The target is the GrdX protein from Proteinivoraceae, or possibly one domain of it: MLVITNNCMVEEHCYNRKITIIKVETLMEVLIKGRDLVHKNYNLLNHPLCTSIKPYPNLYKTILLEEGERVDFASVNLIENAIGVAKKFAEREMVALSNDVLKDYQLIDYGVFLETIK

The starting design is an 83-residue minibinder: SNDDEKEFFEEVEEVIEEIIEEIIEKLGEGANIRIRVYTYPDDDDIVSHVFIRAFDEDGEKEKLYFVQFVLSNGNILISYFAN

The two are predicted to dock like this:
């Protein structure tokens, strides 16, 4: 299992449990790195949009992958759709979010991650 | 429309009330509950994100809820997470 995240709570968990992790800074970077790995025969283990009908203004994302033997077209479709959705929201006027709201989004992303790996 | 928006926020409130009832059932009446609602426009849609974090009286058990509501073309779409 390989984890790509921009969430420091997920990063800390993976470090403490010796789970392979790629830490990036932005939601778009999570998705783009995930797409790169899908084309290198990694399969998505979770839905990149599973907690979100509309990802904006949630800035945090964690995706899980496992190495496969060939390109998984289901994973390609999922990650490309997620990137398309994220690009639409990146074009919108950003609303300033308080630190409390940002922490709430981090906590939800972390909570979803924990439920996914159970 | 204004009627669609009224119905939307009524649904948001109803779901929040149902979650509070569940928290009291699972964690007890002494539960410490924090609710934050963030609402914003997105194109022609209205989006509400509801964060609920609760602890039992002793702070030993935690429940976390995240609910996304979207009003789009008169339809209410809901995505629900609870741990």
């Amino acid at each position: 299992m390989l984890v790509i995240t921009n969430n420091c709570m997920v990063e800390e968990h993976c470090y403490n449990r010796k789970i392979t992790i790629i830490k990036v800074e932005t939601l778009m970077e999570v998705l783009i790195k995930g797409r790169d790995l899908v084309h290198k025969n990694y399969n998505l283990l979770n839905h990149p949009l599973c907690t979100s009908i509309k990802p904006y203004p949630n800035l945090y994302k964690t995706i899980l992958l496992e190495e496969g033997e060939r390109v998984d077209f289901a994973s390609v479709n999922l990650i490309e759709n997620a990137i398309g959705v994220a690009k639409k929201f990146a074009e919108r006027e950003m609303v300033a979010l308080s630190n409390d709201v940002l922490k709430d989004y981090q906590l939800i992303d972390y909570g979803v991650f924990l439920e996914t790996i159970k | 429309s204004n009627d669609d928006e009224k119905e939307f926020f009524e649904e948001v409130e109803e779901v929040i009330e149902e979650i509070i009832e569940e928290i009291i059932e699972k964690l007890g009446e002494g539960a410490n509950i924090r609710i934050r609602v963030y609402t914003y426009p997105d194109d022609d849609d209205i989006v509400s994100h509801v964060f609920i974090r609760a602890f039992d009286e002793d702070g030993e058990k935690e429940k976390l809820y995240f609910v996304q509501f979207v009003l789009s073309n008169g339809n209410i779409l809901i995505s629900y997470f609870a741990n």

The site comprises two target loop regions, one running from Thr51 to Pro57 and the other including Arg92 and Leu97, together with a helical surface from Asp100 to Glu115. The binder meets it with a four-stranded sheet. The structures and binding effects described here all come from computational prediction and are plausible estimates rather than measurements. Each mutant is compared with the incumbent, the best design up to that point.

## Positions 37, 38 and 79

The mutant combining Val37Ile, Tyr38His and Ser79Glu is inferior to the starting design by the score. Position 37 makes no lasting target contact before or after, while His38 gains packing against target Val101. Glu79, on the fourth strand, keeps the serine's contact with Ile53, adds Ser52 and hydrogen-bonds to the backbone of both. These gains do not explain the decline, although binder Asp42 and Phe66 lose packing against Arg92 and Tyr105, respectively.

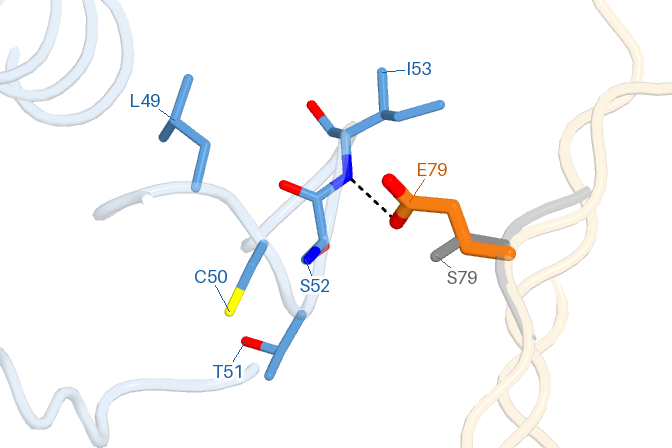
Ser79Glu beside target Leu49 to Ile53, with the old side chain in gray, the new one in orange and target residues in blue. Here and below, any dashes link polar atoms that lie close in one sampled model; only those that persist from model to model count as bonds in the text.

## Positions 34 and 78

Arg34Ile with Ile78Lys is predicted to stabilize the complex, and this mutant becomes the incumbent. The contacts offer little explanation. Ile34, on the first strand, gives up the arginine's salt bridge to target Asp104, and Lys78 only grazes Ile53, as the isoleucine did. Elsewhere, binder Gln68 gains packing against Lys54 while Phe66 loses it against Tyr105.

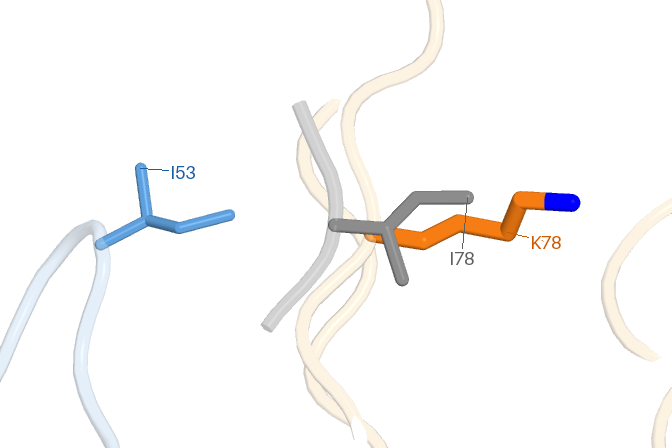
Ile78Lys near target Ile53.

## Positions 34, 40 and 68

Predicted binding is stronger with Ile34Arg, Tyr40Phe and Gln68Glu, and all three are carried forward along with Lys78. Arg34 restores the salt bridge to target Asp104. Phe40 still rests on Pro57 but leaves Leu97, which binder Tyr38 now contacts. On the third strand, Glu68 preserves the glutamine's hydrogen bonds to the backbone of Ile53 and Lys54 and adds one to Ser52. A carboxylate is well suited to accepting bonds from such a loop, but the gain cannot be assigned to any one substitution.

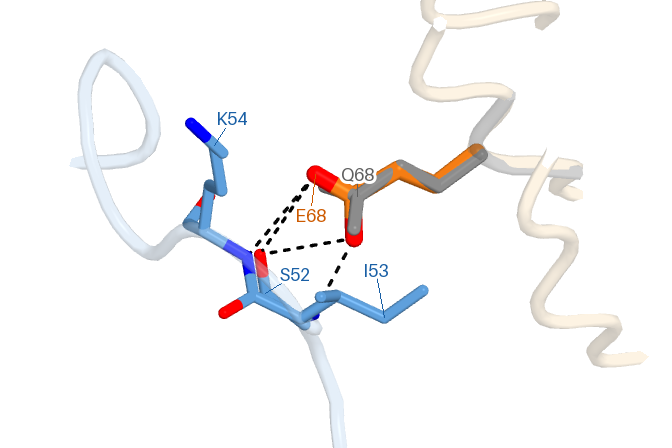
Gln68Glu with target Ser52, Ile53 and Lys54.

## Positions 34 and 51

Arg34Phe together with Phe51Leu is predicted to destabilize the complex greatly. Phe34 loses the salt bridge to target Asp104 and finds no replacement. On the second strand, Phe51 spans Asp104, Tyr105 and Ile108, whereas the smaller leucine misses Tyr105. Since an earlier mutant improved without Arg34, reduced coverage of the helix is the likelier cause, though neither change is isolated.

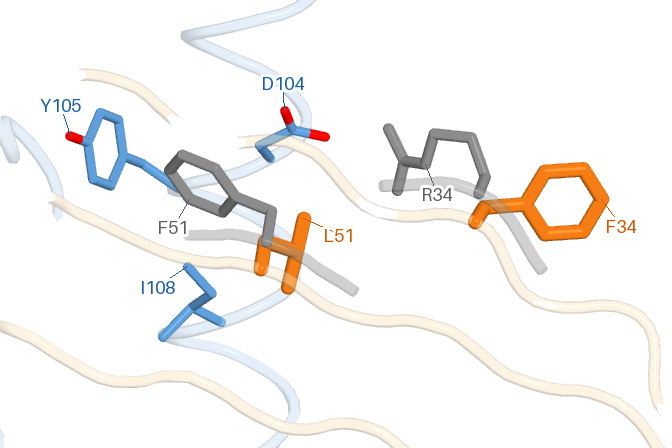
Phe51Leu and Arg34Phe, with target Asp104, Tyr105 and Ile108.

## Positions 49 and 83

With His49Gln and Asn83Gln, predicted binding is far weaker. Gln49, on the second strand, keeps the histidine's hydrogen bond to target Tyr105 but loses its packing, suggesting that the ring supplies more than a polar atom. At the binder's C-terminus, Asn83 lies against Glu115, while the longer glutamine only brushes Gly111, Leu114 and Glu115.

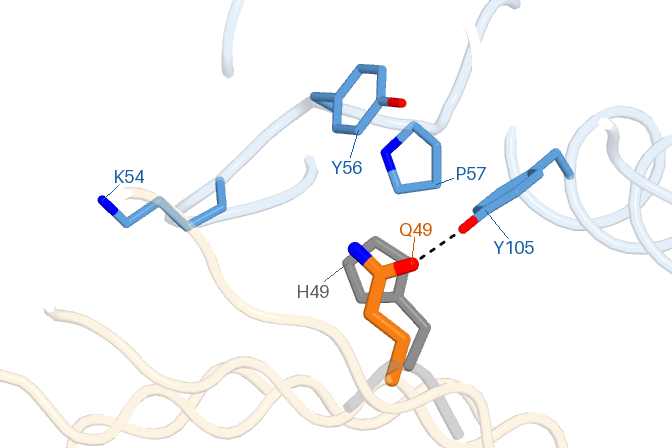
His49Gln with target Lys54, Tyr56, Pro57 and Tyr105.

## Positions 40, 51 and 68

The combination of Phe40Thr, Phe51Tyr and Glu68Ile is markedly inferior by the score. No reliable binding arrangement emerges, so the new contacts are unknown. Chemically, the mutant removes the ring beside target Pro57, adds a hydroxyl to the ring on the helix and eliminates the side chain that hydrogen-bonds to the Ser52 to Lys54 loop. Any of these might contribute.

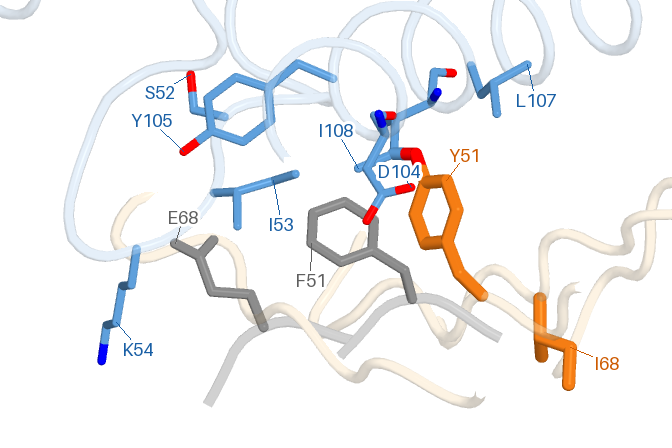
Phe51Tyr and Glu68Ile, with target Ser52 to Lys54, Asp104, Tyr105, Leu107 and Ile108.

## Positions 49 and 79

His49Ile and Ser79Leu are predicted to destabilize the complex substantially. Ile49 cannot make the histidine's hydrogen bond and scarcely reaches target Tyr105. Leu79 extends the serine's packing from Ile53 to Thr51 and Ser52, but binder Glu68 loses its bond to Ser52. As with Glu79, a larger side chain here adds contacts within a poorer mutant, so those contacts need not be a benefit.

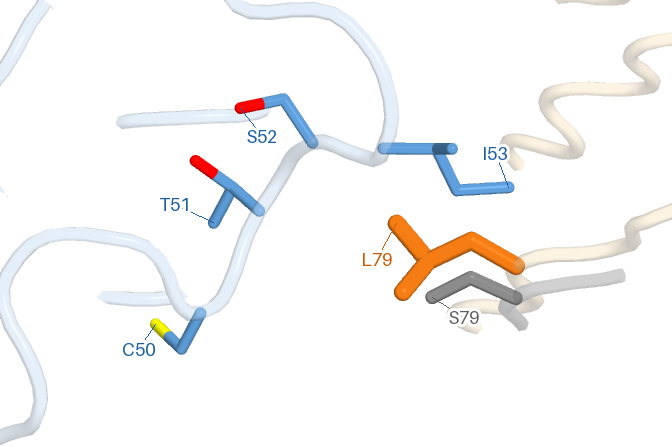
Ser79Leu against target Cys50 to Ile53.

## Positions 36 and 77

Predicted binding is much weaker for Arg36Gln with Leu77Tyr. From the first strand, Arg36 forms salt bridges to target Asp100 and Asp104; the shorter, neutral glutamine merely skims Val101 and Asp104. Tyr77 loses the leucine's marginal contact with Ile53, and binder Ser79 also stops packing there. Removing a positive charge from an acidic patch is a plausible main cause.

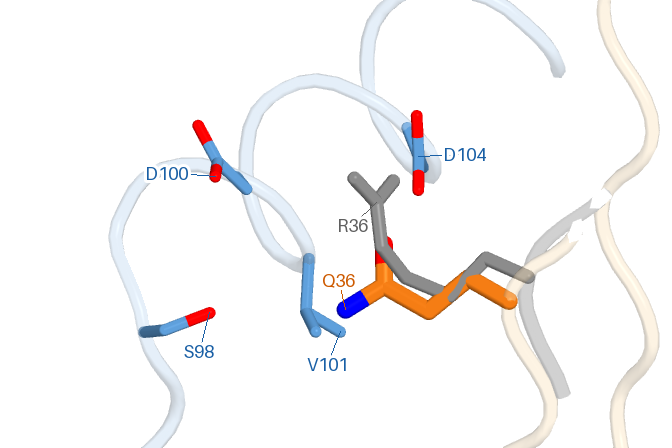
Arg36Gln with target Ser98, Asp100, Val101 and Asp104.

## Positions 53 and 81

By the score, the mutant bearing Arg53Lys and Phe81Tyr is far inferior. Binder Arg53 packs against target Leu107, which lysine hardly reaches despite having the same charge. On the fourth strand, Phe81 covers Gly111, Val112 and Glu115, whereas tyrosine trades Glu115 for Ile108. Both substitutions are conservative, which suggests that exact shape matters somewhere along this part of the helix.

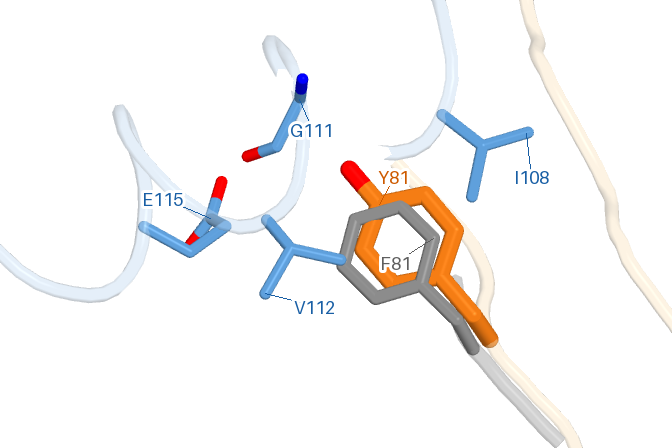
Phe81Tyr with target Ile108, Gly111, Val112 and Glu115.

## Positions 40 and 45

Phe40Ile with Asp45Gln is predicted to cause a large destabilization. Ile40 still packs on target Pro57, but Gln45, on the second strand, replaces the aspartate's salt bridge to Lys54 with a neutral hydrogen bond. Binder Asp42 and Val70 also lose their packing against that lysine, and Arg34 loses its bridge to Asp104. A looser hold on Lys54 may account for much of the decline.

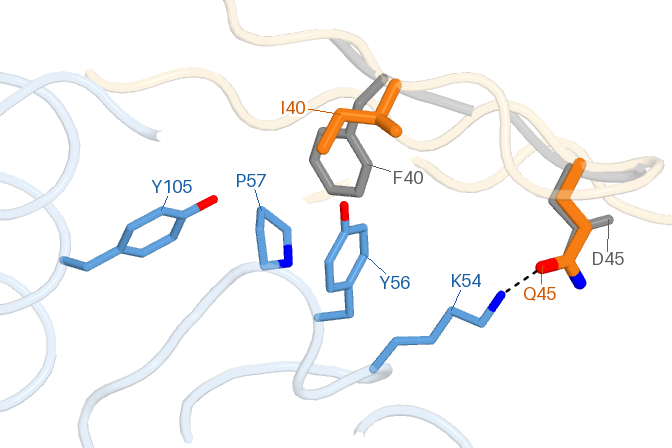
Phe40Ile and Asp45Gln, with target Lys54, Tyr56, Pro57 and Tyr105.

## Positions 45, 51 and 68

For Asp45Tyr, Phe51Ile and Glu68Met together, predicted binding is again far weaker. The binder shifts on the target, and neither Tyr45 nor Met68 holds a lasting contact. The salt bridge from position 45 to Lys54 is therefore gone, as are the hydrogen bonds from position 68 to the loop. Ile51 retains target Asp104 and Ile108 but misses Tyr105.

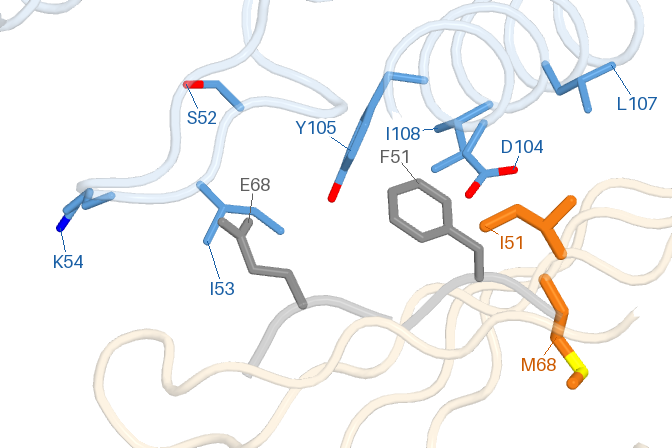
Phe51Ile and Glu68Met, with target Ser52 to Lys54, Asp104, Tyr105, Leu107 and Ile108.

## Positions 51 and 65

Phe51Met paired with Tyr65Glu is considerably inferior by the score. Met51 reaches target Asp104 and Tyr105 but not Ile108, and Glu65, on the third strand, forfeits the tyrosine's faint contact with that same isoleucine. Binder Asp42 and Asp43 gain salt bridges to Lys88 as Asp45 loses its bridge to Lys54, an exchange that apparently fails to compensate.

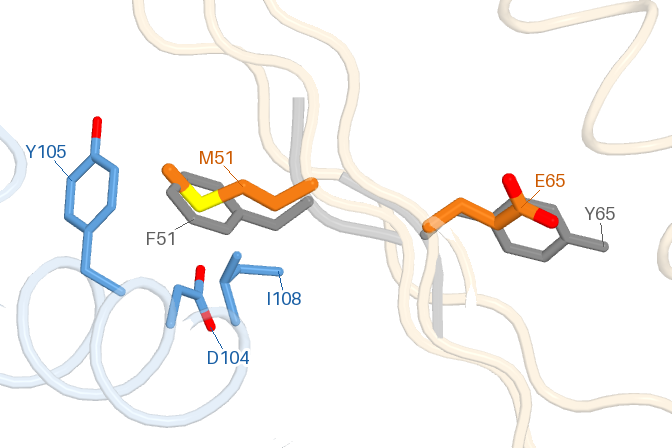
Phe51Met and Tyr65Glu, with target Asp104, Tyr105 and Ile108.

## Positions 43 and 51

Asp43His and Phe51Leu are predicted to destabilize the complex severely. In the loop between the first two strands, His43 loses the aspartate's salt bridge to target Arg92 and only grazes Lys88 and Arg92. Leu51 this time keeps Tyr105 but loses Ile108. Leucine, isoleucine and methionine thus each leave part of the phenylalanine's footprint uncovered.

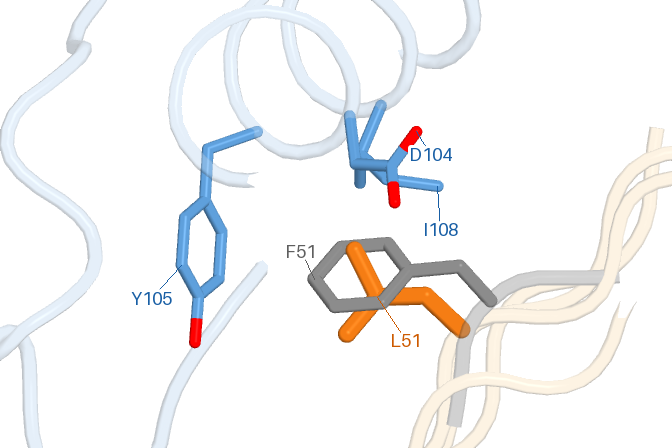
Phe51Leu with target Asp104, Tyr105 and Ile108.

## Positions 43 and 68

Predicted binding is much weaker with Asp43Glu and Glu68Phe. The complex is too uncertain for contacts to be assigned. Glu43 preserves the charge that pairs with target Arg92, whereas Phe68 is bulky and cannot make the glutamate's hydrogen bonds. The latter is the more likely culprit, consistent with the poor mutants containing Ile68 and Met68.

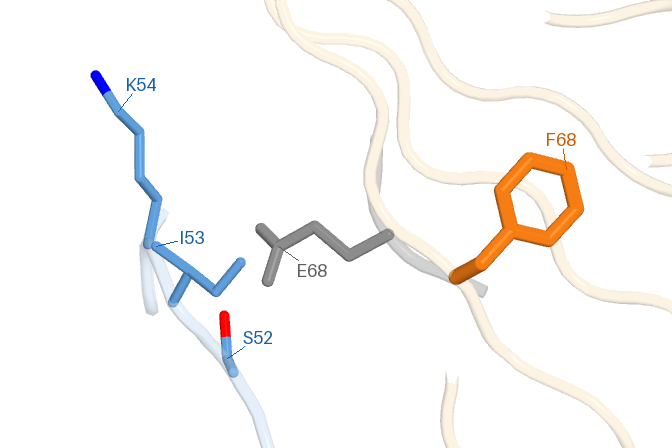
Glu68Phe, with the mutant laid onto the incumbent's pose, beside target Ser52, Ile53 and Lys54.

## Positions 12 and 17

The mutant with Val12Ile and Glu17Asp is superior by the score and becomes the incumbent. Both positions lie in the binder's helix and make no lasting target contact before or after substitution. An indirect effect on the binder's own fold is conceivable, but the contacts do not explain the gain.

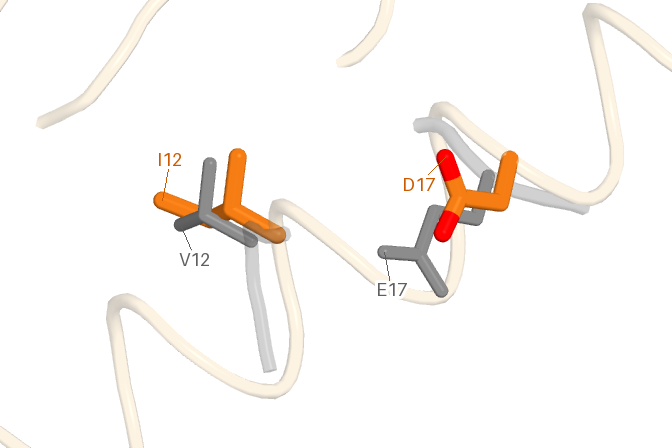
Val12Ile and Glu17Asp, with no target residue close enough to be drawn.

## Positions 49 and 68

His49Thr with Glu68Lys is predicted to destabilize the complex strongly. Like glutamine, Thr49 keeps a hydrogen bond to target Tyr105 without the packing. Lys68 still contacts Ile53, but its backbone partners move from Ile53 and Lys54 to Lys54 and Tyr56, and binder Val70 loses contact with this loop. Lysine donates hydrogen bonds where glutamate accepts them, and its charge may be unwelcome near Lys54.

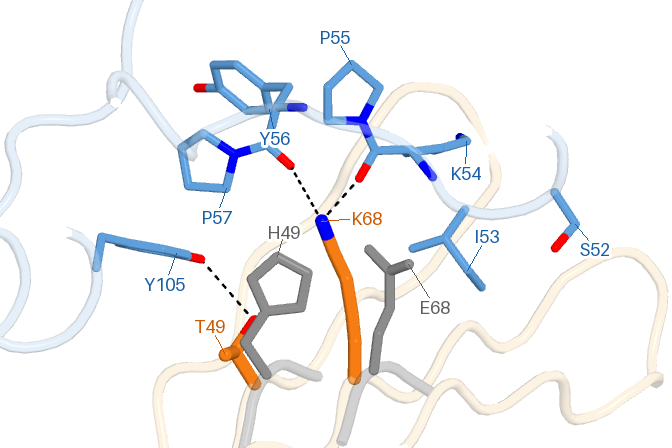
Glu68Lys and His49Thr, with target Ser52 to Pro57 and Tyr105.

## The final design

The best design overall carries Val12Ile, Glu17Asp, Tyr40Phe, Gln68Glu and Ile78Lys, with the original Arg34 restored. It is far superior to the starting design by the score, and its interface is predicted with confidence.

Its sequence is: SNDDEKEFFEEIEEVIDEIIEEIIEKLGEGANIRIRVYTFPDDDDIVSHVFIRAFDEDGEKEKLYFVEFVLSNGNILKSYFAN

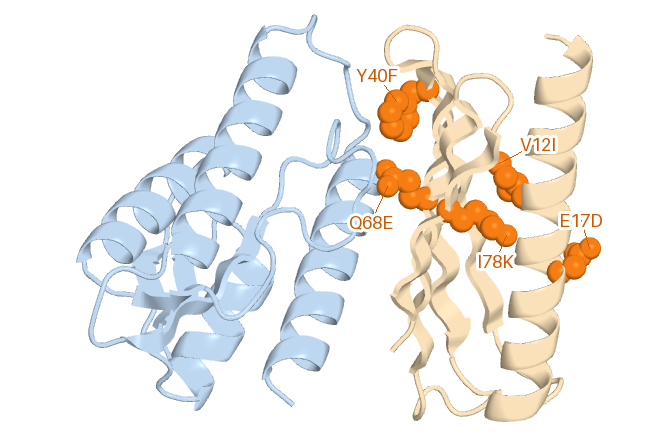
The final complex, with the target in pale blue, the binder in pale orange and side chains that differ from the start as orange spheres.

## What the target wants from a binder

Against the target's helical surface, the predictions favor rings that cover it well: binder Phe51 across Asp104, Tyr105 and Ile108, His49 both packing on and hydrogen-bonding to Tyr105, and Phe81 over Gly111, Val112 and Glu115. Binder Arg53, Leu64 and Phe66 complete the packing on Leu107 and Ile108.

They also favor complementary charges. Binder Arg36 pairs with target Asp100 and Asp104, aided by the apparently less essential Arg34, while Asp42, Asp43 and Asp45 engage Lys54 and Arg92. At the Ile53 and Lys54 backbone, position 68 is best served by a hydrogen-bond acceptor such as glutamate, with Val70 and a small Ser79 packing nearby and Phe40 resting on Pro57.

The changes to avoid are loss of the rings at 49 and 51, loss of charge at 36, 43 or 45, hydrophobic or positive side chains at 68, and probably extra bulk at 79. Because every mutant combines substitutions, these preferences are inferences, best supported at positions 49, 51 and 68, where several replacements point the same way.